# Antibody variants against a class I SAM-dependent methyltransferase

The target, a class I SAM-dependent methyltransferase from Aphanizomenonaceae: MTNSLTYREYFDIVVVFGVLHHLDDIEAEKLFKLAHTALKPGGRLVAVENCYTDNQSPIARWIISKDRGQNVRDEKGYLNLGYNLFPPPHTSCNIRHDLLRIPYTHIIIESIKPD

The starting antibody Fv, numbered sequentially along each chain: VH: QVQLQQSGPGLVKPSGTLSLTCAVSGASVSDQAYWSWVRQSPGRGLEWIGGITAFEITTYSPSLKSRVTMSVDQPKNQFSLHLTSVTAADTAVYYCARWQYNDQYWGQGTLVTVSS VL: DIQLTQSPSSLSVSVGDRVTITCRASQAIGKNLAWYQQKPGKAPKLLLYAASSLQSGVPSRFSGSGSGTDFTLTISSLQPEDFATYYCQHYFRGVFFGGGTKVEIK

Predicted structure:
């Protein structure tokens, strides 16, 4: 008999800060699956990423375009990564332009593991 | 192009089970999307019932959670709604839908009447 | 649950009028709000998402604004095809629709 060392339904919260924009869709979807497995029912995944938006300051858009991450996405691009595990009623986001002193745009994604 | 075709009985007796099926063409129920059900009645307006994903993750409206189940049939490319213990308050037009962020496709609607 | 209150419940207007419909959430929802148009016998049609983002194929006379609790749909110059019922909908920790606003010919 072998014991798994995988975390299952262990955490109330999982935080992903500045990670998704370095990952392609396949890698990012694996991260969502890992987070989903590790969360308790009702637990939260919180992601904070740089983001492209339609009504974004041109300066902010230019700064974000120089990010070393190859996978900076718009809002739709980030929200689509977790649909099968964190469907829309349990996923929300807020766009912030004020988290840094420079012109910069972030998306804050909150995904709740269904009960 | 994606199309959703609804089927199921339009008349259900009180205390019975409402069952509806949504057949998908032009896309797969295995896609990364949210397969949802919404109903509309004259007295209650639009009401979200719930949805299901290809990984069979279900989410249900809190007010209906105890009476609702949903399923995906991948071989038939369909998803279904079951609502138990129905009353006259469940009389409504029922819609199925595919939601993927802002990409949306809706079925044609099915009027279901709960009556003796 | 986070309730949505739409106002007005109905409007009587003329072609060319500027139309404003409001939607108020009982708690802050960020920009997680959509607007739908529905004509009799048809499924709802998405007009706007994320409070202000215009859906592809929707005319530019439709616009949305707001964040937090107070949201507005504006039709800058009403056209004959715009007579319909309009719904707001939030998707913040659940899905709820507003009560609707019927826009009728005067």
């Amino acid at each position: 008999m072998t014991n798994s060392l995988t975390y299952r339904e262990y955490f109330d919260i999982v935080v992903v800060f500045g990670v998704l924009h370095h990952l392609d869709d396949i890698e990012a979807e694996k991260l969502f699956k890992l987070a989903h497995t590790a969360l308790k029912p009702g637990g939260r995944l919180v992601a904070v990423e740089n983001c492209y938006t339609d009504n974004q300051s041109p300066i902010a858009r230019w700064i974000i375009s120089k990010d070393r991450g190859q996978n900076v996405r718009d809002e739709k691009g980030y929200l689509n990564l977790g649909y099968n595990l964190f469907p829309p009623p349990h996923t929300s986001c807020n766009i912030r332009h004020d988290l840094l002193r420079i012109p910069y745009t972030h998306i804050i994604i909150e995904s709740i593991k269904p009960d | 192009q994606v199309q959703l075709q609804q089927s199921g009985p339009g008349l259900v007796k009180p205390s019975g089970t409402l069952s509806l099926t949504c057949a998908v063409s032009g896309a797969s129920v295995s896609d990364q999307a949210y397969w949802s059900w919404v109903r509309q009645s004259p007295g209650r307006g639009l009401e979200w019932i719930g949805g299901i994903t290809a990984f069979e993750i279900t989410t249900y409206s809190p007010s209906l959670k105890s009476r609702v189940t949903m399923s995906v049939d991948q071989p038939k490319n369909q998803f279904s709604l079951h609502l138990t213990s129905v009353t006259a308050a469940d009389t409504a037009v029922y819609y199925c839908a595919r939601w993927q962020y802002n990409d949306q496709y809706w079925g044609q609607g099915t009027l279901v009447t709960v009556s003796s | 649950d986070i309730q949505l209150t739409q106002s007005p419940s109905s409007l009587s207007v003329s072609v060319g009028d500027r139309v404003t419909i409001t939607c108020r959430a009982s708690q802050a929802i960020g920009k997680n709000l959509a607007w739908y148009q529905q004509k009799p016998g048809k499924a709802p049609k998405l007009l706007l998402y994320a409070a202000s983002s215009l859906q592809s194929g929707v005319p530019s006379r439709f616009s949305g604004s707001g964040s937090g609790t107070d949201f507005t749909l504006t039709i800058s110059s009403l056209q004959p095809e715009d007579f319909a019922t309009y719904y707001c909908q939030h998707y913040f920790r659940g899905v709820f629709f507003g009560g609707g606003t019927k826009v009728e010919i005067k």

All structures and binding effects described here are predicted rather than measured.

## Heavy-chain Y to W at position 34 and Q to K at position 100

Y34 in CDR-H1 rests on target prolines P87, P88 and P89, while Q100 in CDR-H3 grazes target N80 and Y83. The variant ranks level with the starting design, which remains the incumbent. W34 covers the same prolines, as suits an aromatic ring, and K100 meets Y83. Hydrogen bonds gained elsewhere may offset losses, including the heavy-chain D103 salt bridge to target K76.

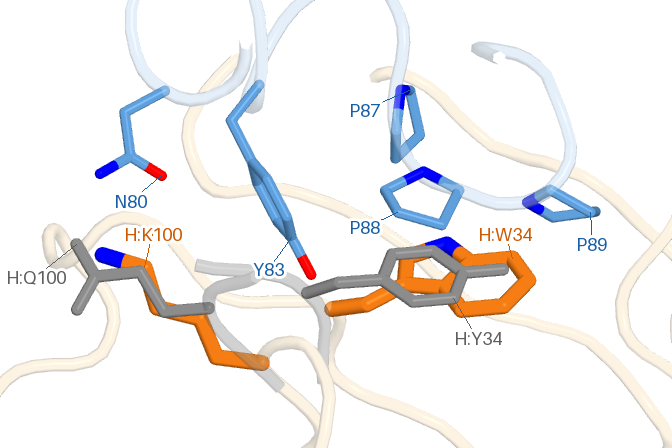
Heavy-chain replacements at 34 and 100 beside target Y83 and P87–P89, with old side chains gray, new ones orange and target residues blue. Throughout, dashed lines are the polar contacts of just the one model drawn; the description keeps to bonds found in a majority of the models.

## Heavy-chain Q to E at position 32 and T to Y at position 53

Q32 in CDR-H1 and T53 in CDR-H2 both touch target N84, and T53 also hydrogen-bonds to its backbone and contacts P87. This pair ranks far lower, with no reliable binding geometry. Tyrosine may crowd the site, or glutamate may sit poorly near backbone carbonyls; their effects cannot be separated.

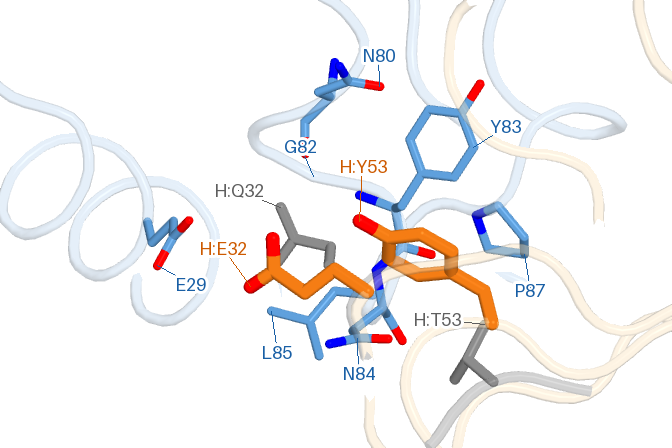
Heavy-chain E32 and Y53, overlaid on the earlier pose, near target N80, N84 and P87.

## Heavy-chain F to Y at position 55 and T to I at position 58

In CDR-H2, F55 lies against target N84 and L85, and T58 skims P114. The ranking holds steady. Y55 keeps the ring's contacts and I58 makes no lasting ones, so the interface apparently changes little.

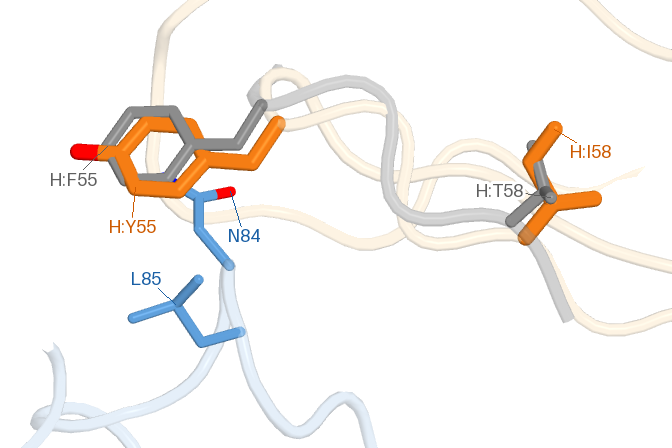
Heavy-chain replacements at 55 and 58, with target N84 and L85.

## Heavy-chain I to Y at position 57 and N to Q at position 102

I57 in CDR-H2 contacts target P87 and P114; N102 in CDR-H3 just reaches K76. The variant ranks far lower and cannot be placed with confidence. A tyrosine too large for the space by the prolines is plausible, but Q102 may contribute.

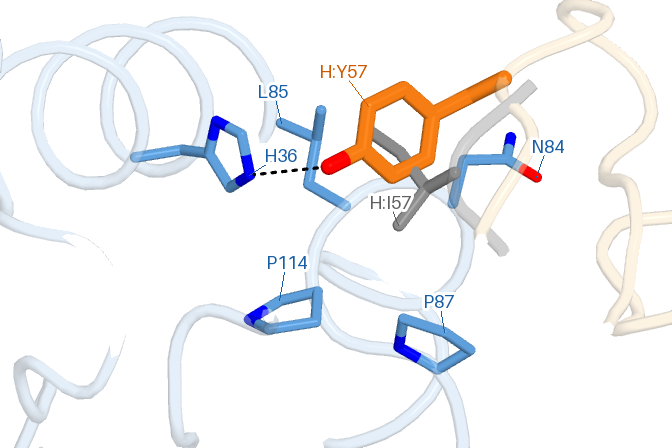
The heavy-chain replacement at 57 near target L85, P87 and P114.

## Heavy-chain V to I at position 29 and Q to N at position 32

Within CDR-H1, V29 has no stable target contact, whereas Q32 leans on target N84. The result is a tie. I29 stays out of contact, and N32 hydrogen-bonds to N84 and the N80 backbone, suggesting that either amide suits this polar site.

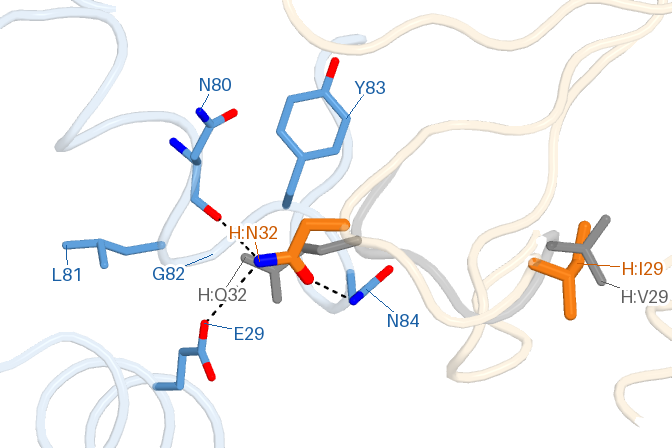
Heavy-chain replacements at 29 and 32, with target N80–N84.

## Heavy-chain N to P at position 102

N102 makes only glancing contact with K76, on a target helix. Proline ranks higher and enters the incumbent. Its ring settles against K76, and heavy-chain Q32, F55 and I57 gain contacts with target L81, E29 and L85, respectively. Closer packing and a stiffer CDR-H3 may outweigh losing the heavy-chain D103 salt bridge.

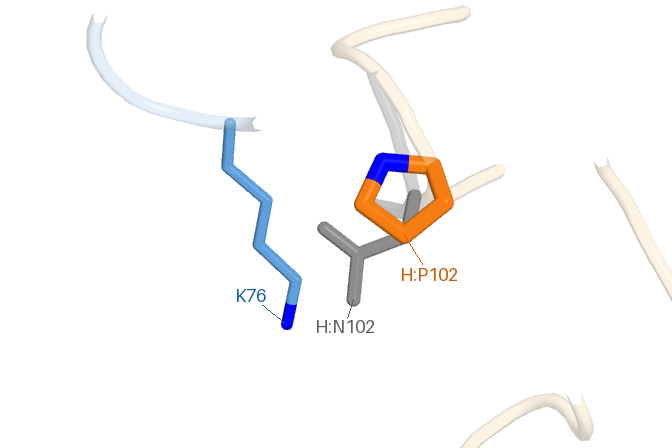
The heavy-chain replacement at 102 beside target K76.

## Heavy-chain Y to H at position 101 and light-chain F to Y at position 92

Y101 in CDR-H3 contacts target K76, L79 and Y83 and hydrogen-bonds to E75 and, through its backbone, N80. F92 in CDR-L3 brushes target P89, S92 and E110. The variant ranks alongside the incumbent. H101 retains the hydrogen bonds and some packing, so a smaller polar ring seems sufficient. Y92 remains peripheral.

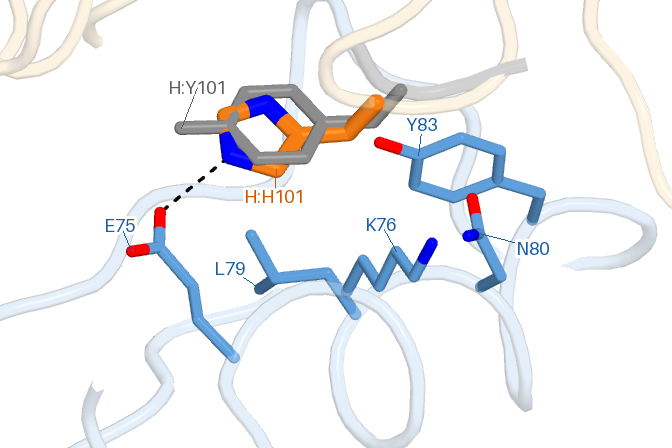
The heavy-chain replacement at 101 among target E75, K76, L79, N80 and Y83.

## Heavy-chain W to L at position 99

W99 in CDR-H3 presses on target P88. Leucine leaves the ranking essentially unchanged. It scarcely reaches P88, but new hydrogen bonds from heavy-chain Q32 and T59 may compensate.

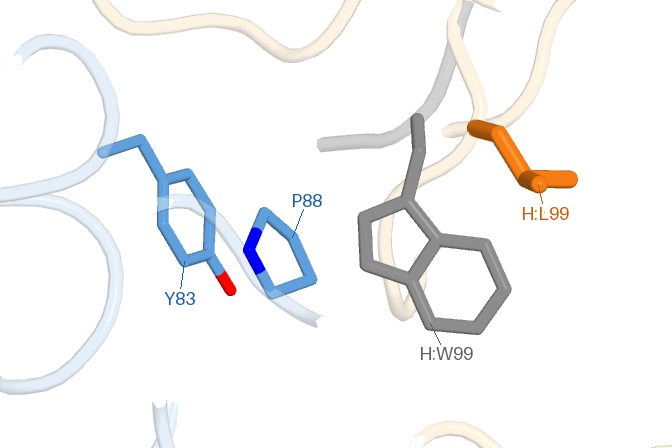
The heavy-chain replacement at 99 near target Y83 and P88.

## Light-chain G to Y at position 30 and Y to N at position 91

G30 in CDR-L1 makes no steady contact, and Y91 in CDR-L3 only grazes target P88 and P89. Together the replacements rank higher, and both are carried forward. Y30 reaches target N94, N91 hydrogen-bonds to the P88 backbone, and light-chain N32 now bonds to the target C93 backbone. The light chain appears to engage this strand and loop more fully, though neither replacement can be credited alone.

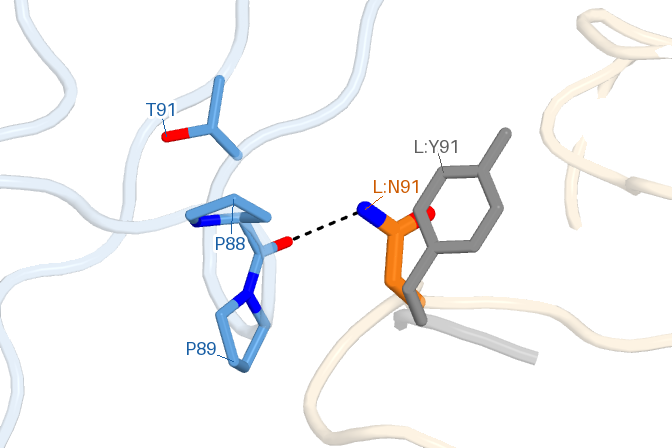
The light-chain replacement at 91 beside target P88, P89 and T91.

## Heavy-chain F to Y at position 55

F55 now touches target E29 and K33 as well as N84 and L85. Tyrosine ranks no differently. It hydrogen-bonds to E29, but that bond may only repay the cost of taking the hydroxyl out of water.

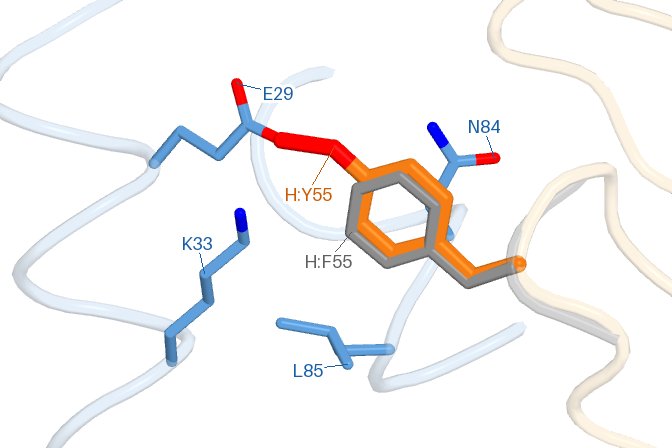
The heavy-chain replacement at 55 among target E29, K33, N84 and L85.

## Heavy-chain Q to N at position 32

Q32 now lies against target L81 and hydrogen-bonds to the N80 and L81 backbones. The ranking stays put. The shorter amide keeps N80 and exchanges L81 for N84, apparently an even trade.

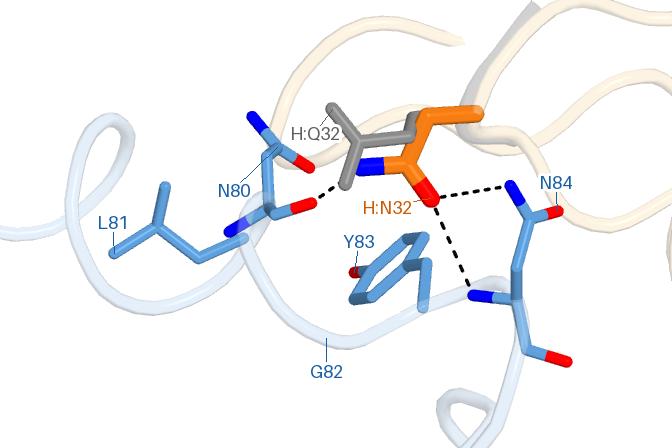
The heavy-chain replacement at 32 beside target N80–N84.

## Heavy-chain T to S at position 53 and light-chain F to H at position 92

T53 bonds to the target N84 backbone and touches P87, while F92 rests on target S92. This variant draws level with the incumbent. S53 keeps the hydroxyl and its bond but loses P87; H92 adds a hydrogen bond to S92. These effects may cancel, or both may be small.

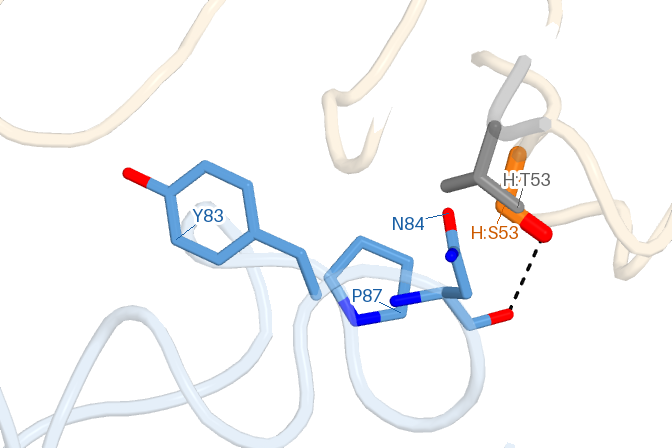
The heavy-chain replacement at 53 near target Y83, N84 and P87.

## Heavy-chain E to G at position 56

E56 in CDR-H2 has no persistent target contact. Removing its side chain makes no appreciable difference to the rank. G56 is likewise uninvolved, and a new salt bridge between heavy-chain K65 and target D115 brings no evident benefit.

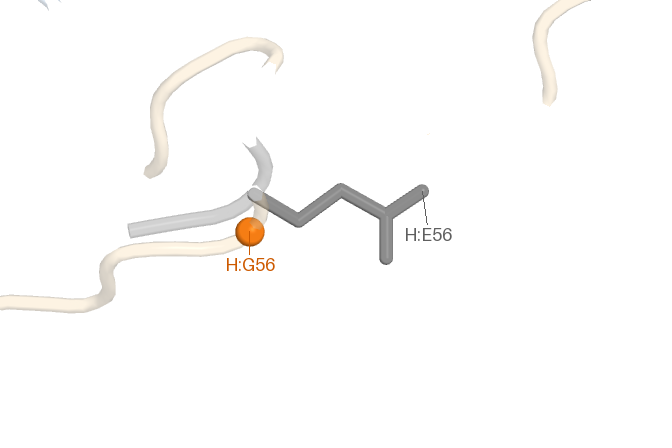
The heavy-chain replacement at 56, with no target residue close enough to draw.

## Heavy-chain Q to N at position 32 and F to Y at position 55

Q32 engages target N80 and L81, and F55 spans E29, K33, N84 and L85. The combination ranks about equal to the incumbent. N32 bonds to N80 and N84, and Y55 to E29, much as they do separately, with no sign of cooperation.

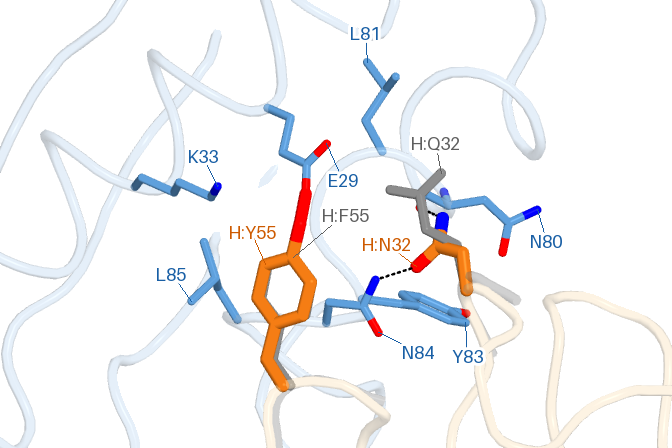
Heavy-chain replacements at 32 and 55 near target E29, N80, N84 and L85.

## Heavy-chain Q to H at position 32 and light-chain G to L at position 94

Q32 bonds to the target N80 and L81 backbones; G94 in CDR-L3 forms a backbone-to-backbone hydrogen bond with target P89. The pair ranks lower. H32 bonds much as asparagine does, whereas L94 loses its bond and hardly meets P89. Glycine may permit a loop shape that leucine resists, although this is not tested alone.

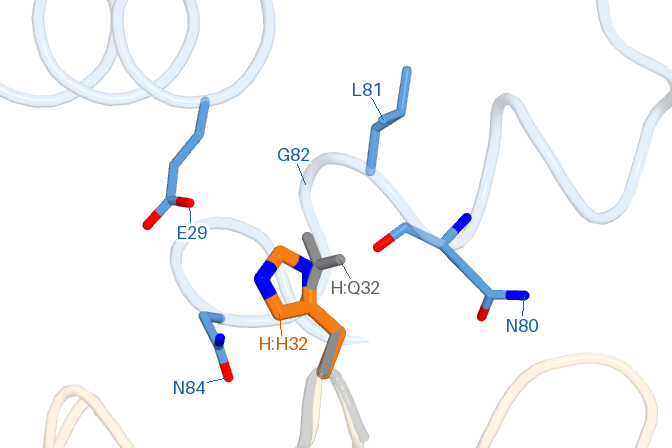
The heavy-chain replacement at 32 near target N80, L81 and N84.

## Heavy-chain Q to V at position 32 and P to Q at position 102

Q32 supplies hydrogen bonds to target N80 and L81, and P102 sits against K76. A lower rank follows. V32 touches target Y83 but its side chain cannot hydrogen-bond, and Q102 lets go of K76. Either loss could be responsible.

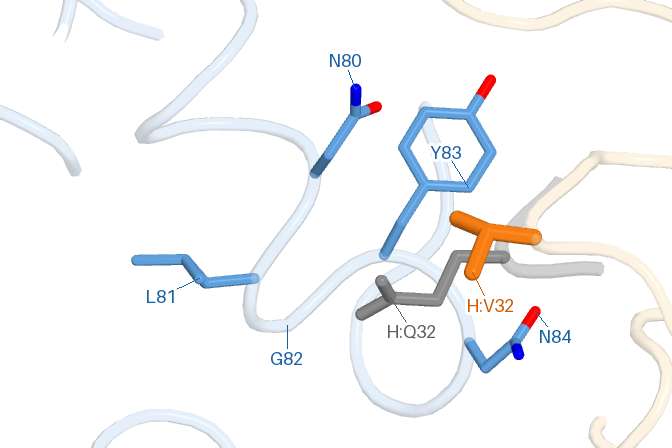
The heavy-chain replacement at 32 alongside target N80–N84.

## Light-chain N to R at position 32 and F to Y at position 92

N32 in CDR-L1 hydrogen-bonds to the target C93 backbone, and both it and F92 touch target S92. The variant ranks far lower. Yet R32 forms a salt bridge with target E110 and hydrogen-bonds to H90 and S92, while Y92 meets I112. The C93 bond disappears, as do heavy-chain Q32's bonds to N80 and L81. The long arginine may displace the antibody, since Y92 is tolerated in an earlier pairing.

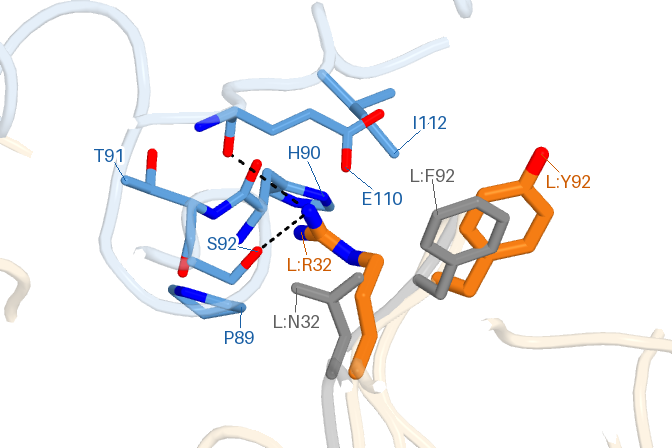
Light-chain replacements at 32 and 92 near target H90, S92, E110 and I112, with the old binder overlaid on the new pose.

## Light-chain F to H at position 92 and V to F at position 95

In CDR-L3, F92 contacts target S92 and V95 contacts P89. This pair ranks higher and joins the incumbent. H92 hydrogen-bonds to S92, F95 lies against P89, and light-chain N91 gains a bond to the target T91 backbone. Because H92 brings no gain when paired with heavy-chain S53, better aromatic coverage of the proline is a plausible explanation, though F95 is never isolated.

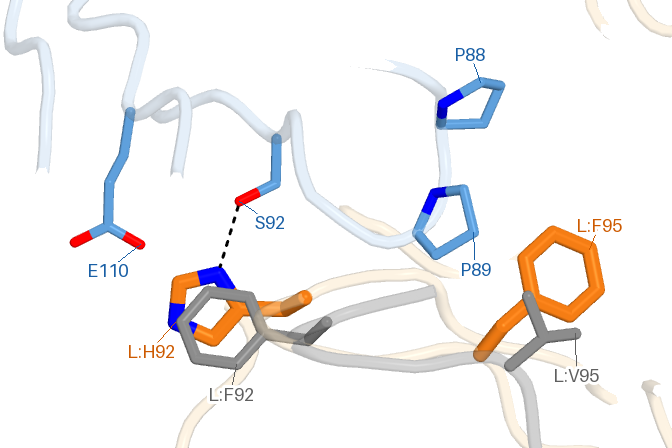
Light-chain replacements at 92 and 95 near target P88, P89, S92 and E110.

## The resulting design and the target's preferences

The best design carries heavy-chain P102 and light-chain Y30, N91, H92 and F95. It ranks far higher than the start, with a confidently predicted interface.

Its sequence: VH: QVQLQQSGPGLVKPSGTLSLTCAVSGASVSDQAYWSWVRQSPGRGLEWIGGITAFEITTYSPSLKSRVTMSVDQPKNQFSLHLTSVTAADTAVYYCARWQYPDQYWGQGTLVTVSS VL: DIQLTQSPSSLSVSVGDRVTITCRASQAIYKNLAWYQQKPGKAPKLLLYAASSLQSGVPSRFSGSGSGTDFTLTISSLQPEDFATYYCQHNHRGFFFGGGTKVEIK

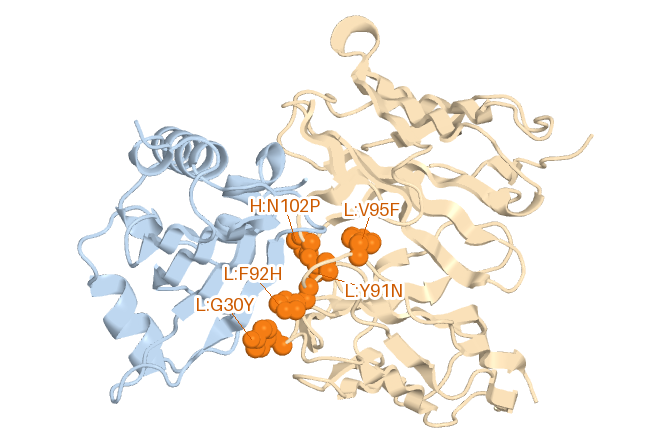
The final complex, with the target pale blue, the binder pale orange and side chains that differ from the start as orange spheres.

The predictions favor covering the target's P87–P89 loop with aromatic and aliphatic side chains: heavy-chain Y34, W48 and I57, and light-chain F95. Light-chain N91 and G94 add hydrogen bonds to its backbone.

Along the target's E75–L85 helical stretch, they favor heavy-chain proline at 102, a polar ring at 101, an amide at 32, a small hydroxyl-bearing residue at 53 and an aromatic at 55. On the target's strands, the preferred light chain offers Y30 to N94, compact polar N32 and H92 to C93 and S92, and R93 to E110.

The predictions discourage extra bulk at heavy-chain 53 and 57 or light-chain 32 and 94, and charged or nonpolar residues at heavy-chain 32, although each warning rests on paired replacements. An added hydrogen bond or salt bridge does not by itself promise stronger predicted binding.